A cysteine set in a helix, with a histidine and an aspartate on a nearby strand, marked the site considered here on Tae4, an amidase effector of the type VI secretion system. Its partner was an 84-residue minibinder. All structures and effects came from computation, and none from experiment.

Target sequence: MKPGYLMLKSNHYSSEFTNPSYVSSEKLYNEIGYDINDLIKQNAGYANTCATRMSLALIKSGVNFDGRLKIKDGTYKNRFVEPGAKLLADQLIKPTVFGRPLMFNRPSTVPTELKDKKGVVFFWKIDGYDGGHIDLIESSTSTFLCNSHCYFACKEVWFWALS

Starting binder: NLTEEEKQREVLNFVASEVRLVMKANPKEKEKIEKALKIIEESKTLDEGLKKFKEYYESVDGGKPKILKILYGLFKPQVYAFNN

Backbone model:
């Protein structure tokens, strides 16, 4: 079952260091029982934290899904986060989690389609990066605001509306 | 109270600290990461730094090595957020 947007947002740590909801990558991983230096040694991809931040926000909001990294400490010990943005998005597609998103293969059309909506967004095949980013997004008549970053220069945008 | 130049230096320094984390954990990639770090540290503006980083990232043999792709994923969001 999908959480309310404000509940999910209240649990989501931004990776943008000037954002009031910013939490450092070190603090993020310490909360779930890891030293980020050790994780980056195993796989440098752990330096990109968007999916872990979303995973933890989802867990704190009562959403159940599968992931590859076990939480070792804290309130949510033994739950699993998914550090990969694409793999987390694949979990959200499941009917038992969020279900089918709106999918856009023309990112230039997204502003019209998402007017006055809010929810979870996934940017896939980001120009220059060729990877993914998962985030919160809210829109108004004139702007889109992601909690960390919006990457509309990409191949695909997936969107799940939340109340 | 901060000038525009000082705000940009603050963001560049933050990115540099994140890049140093990756460098400490990946000694086999040290030369590639040190060059990326030097670009960030010597740049005066975020746009200059991102442009130089992208040029370096695309110029490396085999093009766009995974370690530099990860560092680009740390840097680009901060420039985008600052400019918007």
């Amino acid at each position: 079952m999908k959480p309310g947007y404000l509940m999910l947002k209240s649990n989501h740590y931004s990776s943008e260091f000037t954002n009031p909801s910013y939490v450092s990558s070190e603090k993020l991983y310490n909360e779930i029982g890891y030293d980020i230096n050790d994780l980056i040694k195993q796989n440098a991809g752990y330096a990109n934290t968007c999916a872990t931040r979303m995973s933890l926000a989802l867990i704190k909001s009562g959403v159940n899904f599968d992931g590859r990294l076990k939480i070792k400490d804290g309130t949510y010990k033994n739950r699993f986060v998914e550090p990969g943005a694409k793999l987390l998005a694949d979990q959200l597609i499941k009917p038992t989690v969020f279900g089918r998103p709106l999918m856009f293969n023309r990112p230039s059309t997204v502003p019209t389609e998402l007017k006055d909506k809010k929810g979870v967004v996934f940017f896939w095949k980001i120009d220059g990066y060729d990877g993914g980013h998962i985030d919160l997004i809210e829109s108004s008549t004139s702007t889109f605001l992601c909690n960390s970053h919006c990457y509309f220069a990409c191949k695909e945008v997936w969107f799940w509306a939340l109340s | 109270n901060l000038t525009e130049e000082e705000k940009q230096r603050e963001v560049l320094n933050f990115v540099a600290s994140e890049v140093r984390l990756v460098m400490k954990a990946n000694p086999k990639e040290k030369e590639k990461i040190e060059k990326a770090l030097k670009i960030i540290e010597e740049s005066k503006t975020l746009d200059e730094g991102l442009k130089k980083f992208k040029e370096y990232y695309e110029s490396v043999d085999g093009g766009k090595p995974k370690i530099l792709k990860i560092l680009y994923g740390l840097f680009k969001p901060q420039v985008y957020a600052f400019n918007n």

Each variant was made from the best design so far, called the template. The first carried Y57Q, in binder helix 3. The starting design could not be placed reliably on the target, so Y57 had no contacts to assign. Next to that template, the variant was predicted to bind better. Q57 formed a hydrogen bond with the backbone of target G128, suggesting that a flexible amide suited this exposed loop better than an aromatic ring. The edit was kept.

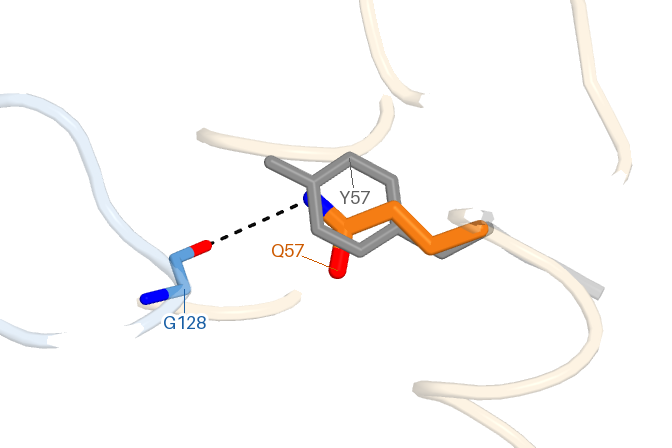
Y57Q beside target G128, with the old side chain in gray, the new one in orange and target residues in blue. In every panel, a dashed line is a polar contact in that particular model; the text counts only contacts that most of the models share.

K69V, in binder helix 4, replaced a lysine that lay against target D130. This variant was predicted to bind far less avidly than the template, and it had no dependable docked position. A short, uncharged valine presumably could neither reach nor complement the acidic loop. K69 stayed.

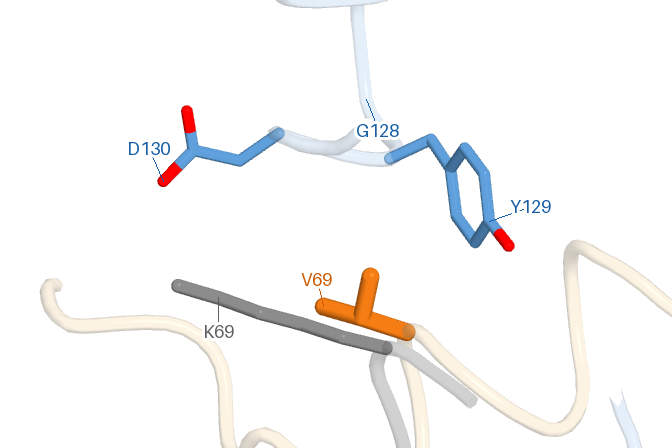
K69V with target G128, Y129 and D130.

Q57E changed the binder glutamine bonded to the backbone of target G128. The edit greatly weakened predicted binding and was discarded. No reliable complex emerged. Glutamate has nearly the shape of glutamine, but it cannot donate a hydrogen bond, and its charge may have been repelled by target D127 and D130.

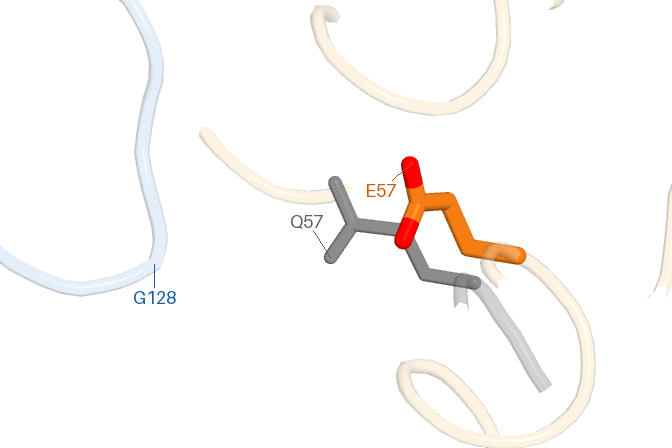
Q57E with target G128.

N26L altered a binder loop residue that only grazed target I40 and A44. Binding was expected to be stronger than the template's. The leucine settled against both residues, probably giving this nonpolar helical surface a better partner. Binder V22 also gained contact with I40, although hydrogen bonds to target N48 and S15 disappeared elsewhere. This variant became the template.

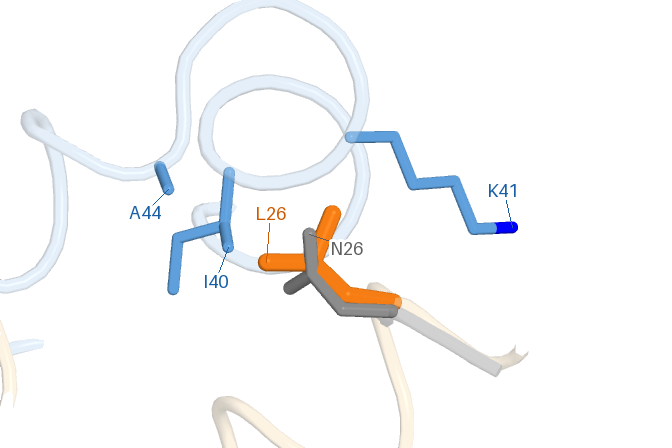
N26L with target I40, K41 and A44.

L21V and L74Y were made together. L21, in binder helix 1, rested on target I36 and I40, while L74, in helix 4, rested on target A47. With these edits, predicted affinity fell sharply, and the template was retained. The variant could not be docked with confidence. Valine may have left a gap, or tyrosine may have crowded the surface, but the pairing concealed which mattered.

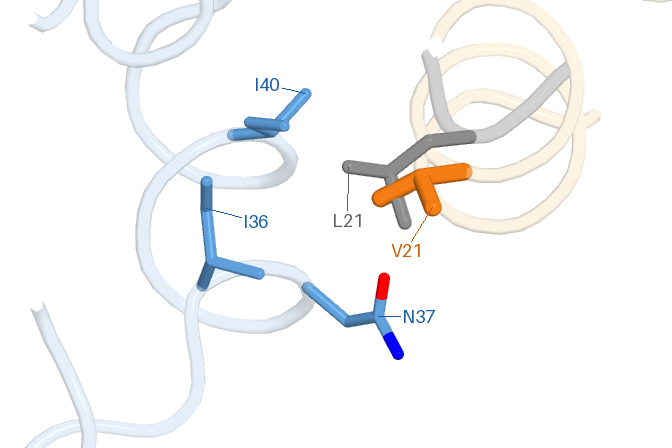
L21V with target I36, N37 and I40.

K54Q, in binder helix 3, replaced a lysine that just brushed target G128. The variant was predicted to bind about as well as the template. Q54 made no persistent contact with the target, consistent with a peripheral position that contributed little at this stage. The edit was not adopted.

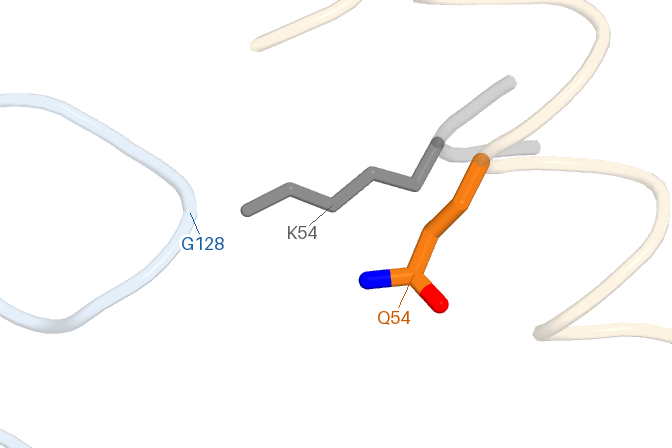
K54Q with target G128.

A81L enlarged a residue of binder helix 4 that sat against target H149. The variant was predicted to bind less avidly, so A81 remained. The leucine lay against target E16 instead, and binder Q78 gained a hydrogen bond to that glutamate. A bulky nonpolar group beside a carboxylate may have been a poor exchange for the alanine's fit.

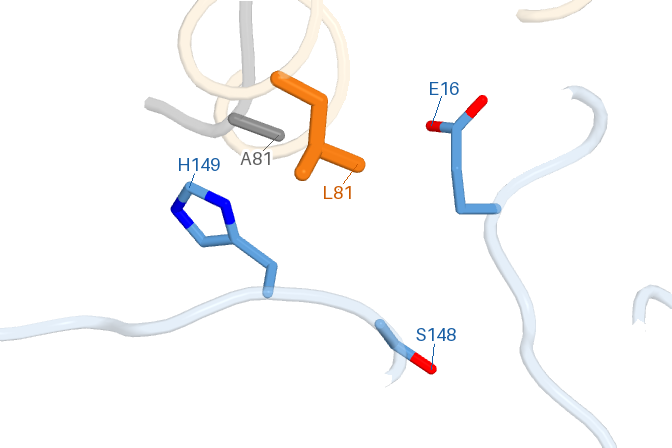
A81L with target E16, S148 and H149.

E10Q and V11I were combined in binder helix 1, where E10 skimmed target F17 and V11 pressed against it. The pair weakened predicted binding and was dropped. Both new residues met F17 much as before, but more distant contacts with target I40, A47 and H149 were lost. The binder may have shifted, though neither edit could be singled out as the cause.

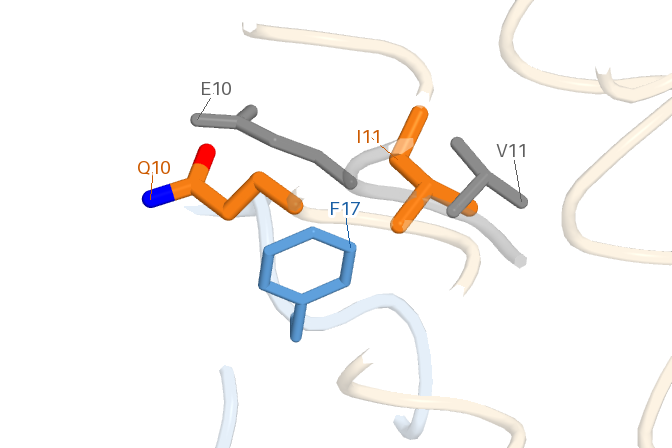
V11I and E10Q with target F17.

L21F put an aromatic ring in place of the binder leucine on target I36 and I40. Binding was expected to be much weaker than the template's. F21 touched both isoleucines and target N37 as well, but binder V22, A25 and L74 lost contacts. The ring probably wedged its neighbors away from the target. Leucine was retained.

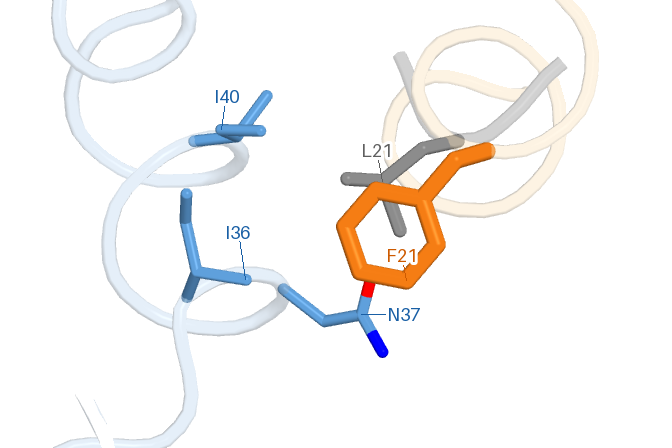
L21F with target I36, N37 and I40.

K54F returned to the binder lysine at the edge of target G128. Predicted affinity decreased, and the template was unchanged. F54 found no steady partner, and binder helix 4 lost several contacts with target A47 and H149. Since glutamine had been tolerated, the nonpolar ring was a likelier problem than the missing charge, although the local contacts did not explain the loss.

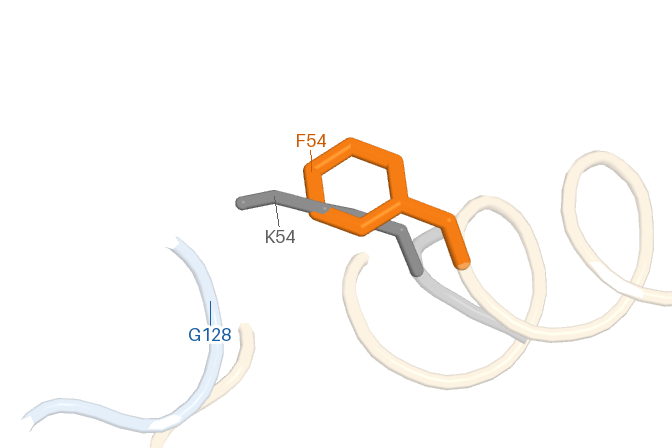
K54F with target G128.

L74V and P77Q both fell in binder helix 4, where L74 lay on target A47 and P77 on target H149 and Y151. Next to the template, this variant was predicted to bind better. V74 still covered A47, while Q77 formed a hydrogen bond to target S15 and lay against target H133. Binder K54 now made a salt bridge with target D127. Glutamine offered polar groups that proline lacks, and valine may have allowed a closer approach, but their contributions could not be separated. Both edits were carried forward.

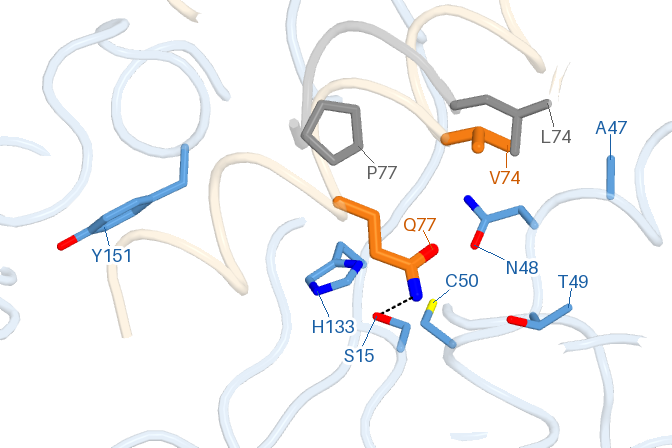
P77Q and L74V with target S15, A47, N48, T49, C50, H133 and Y151.

K66R changed a lysine of binder helix 4 that had no lasting contact with the target. The variant was expected to bind more avidly than the template. R66 formed a hydrogen bond with target N43, probably because arginine reaches farther and offers more donors while keeping the charge. The edit joined the template.

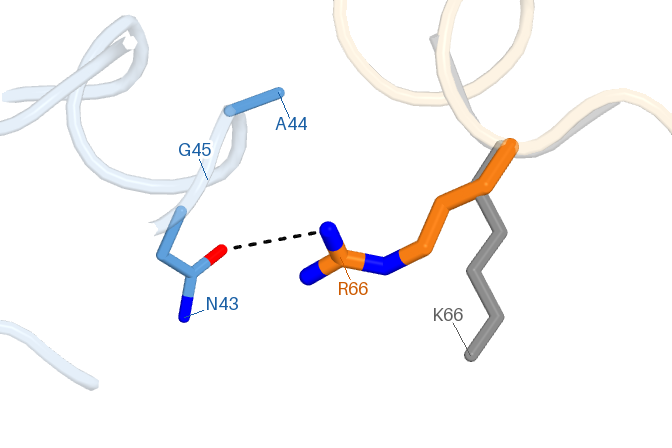
K66R with target N43, A44 and G45.

K76M replaced a well-connected lysine in binder helix 4. Its side chain lay against target I126, C150 and Y151 and was hydrogen-bonded to the backbone of D127 and C150, while its own backbone bonded to Y151. The edit weakened predicted binding and was set aside. M76 nestled against target I126, Y129 and Y151 but made none of those hydrogen bonds. Methionine could apparently imitate the nonpolar stem of lysine but not its charged tip.

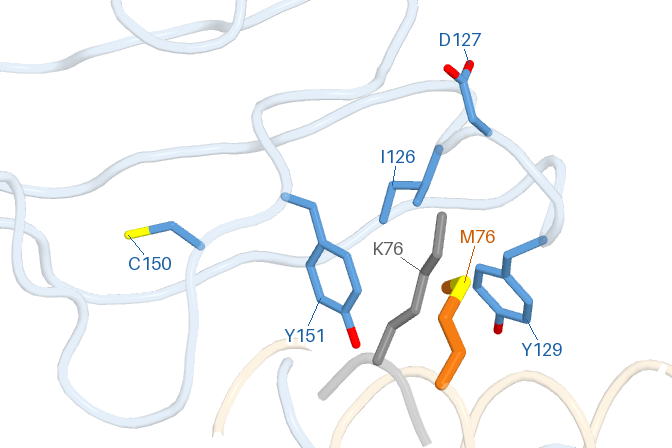
K76M with target I126, D127, Y129, C150 and Y151.

K69N revisited a binder lysine that by now lay along target Y129 and formed a salt bridge with D130. Binding was expected to be far weaker, so K69 was kept. N69 made only glancing contact with target G128 and Y129, and binder K76 lost its hold on target C150. Together with K69V, this suggested that the position needed length and positive charge, which polarity alone could not replace.

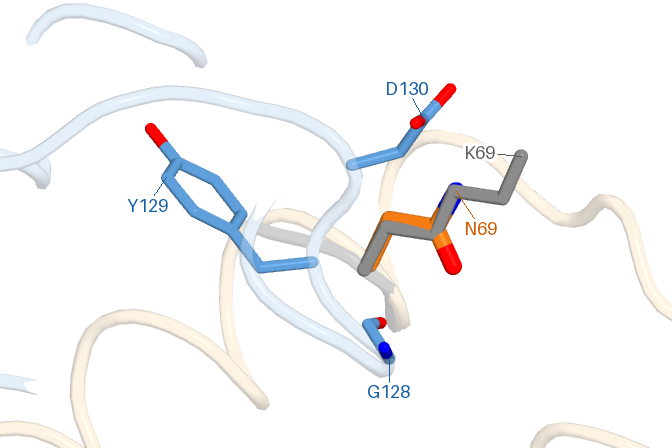
K69N with target G128, Y129 and D130.

I67V shortened a residue of binder helix 4 that lightly touched target A44. Predicted affinity dropped steeply, and the edit was rejected. V67 had no steady target contact, and binder Q57 lost its bond to target G128. So faint an original contact hardly explained the loss; the isoleucine may have helped brace the binder's own helices.

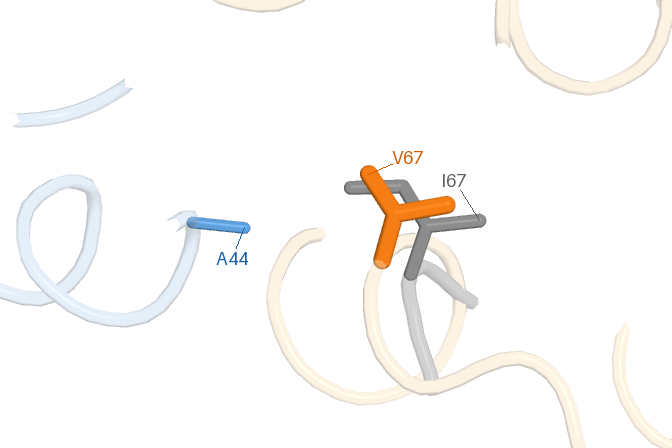
I67V with target A44.

The best design overall was the K66R variant, which also carried N26L, Y57Q, L74V and P77Q. It had a confidently modelled interface and was predicted to bind far better than the starting design.

Final binder: NLTEEEKQREVLNFVASEVRLVMKALPKEKEKIEKALKIIEESKTLDEGLKKFKEYQESVDGGKPRILKILYGVFKQQVYAFNN

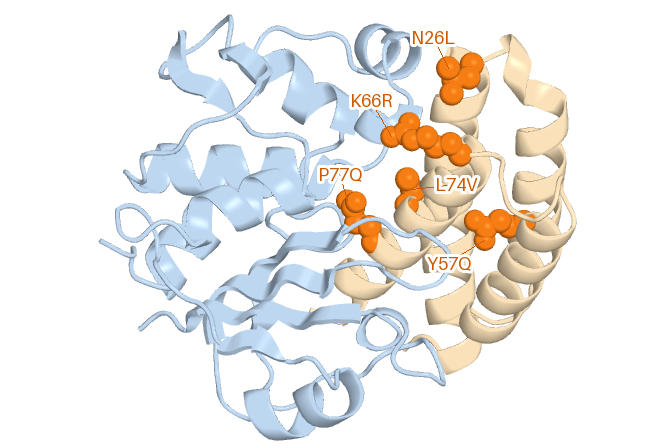
The final complex, with the target in pale blue, the binder in pale orange and the side chains that differ from the start as orange spheres.

The predictions favored a binder that met the target's acidic loop, from I126 to D130, with long hydrogen-bond donors. Binder K76 and K69 supplied both nonpolar stems and charged tips, Q57 offered a neutral amide to G128, and K54 paired with D127. Nearby, binder Y72 covered target G128 and Y129, Q77 met H133, and Y80 lay against F123, D135 and Y151, although the two binder tyrosines were never varied.

Along the target's stretch from I36 to N48, the models favored moderately sized aliphatic side chains at binder positions 21, 22, 26, 67, 70 and 74, with R66 reaching N43. Binder F14 covered the aromatic patch of target F17 and Y22. The predictions argued against negative charge at binder position 57, shortening 67 or 69, removing the amine at 76, and adding nonpolar bulk at 21, 54 or 81.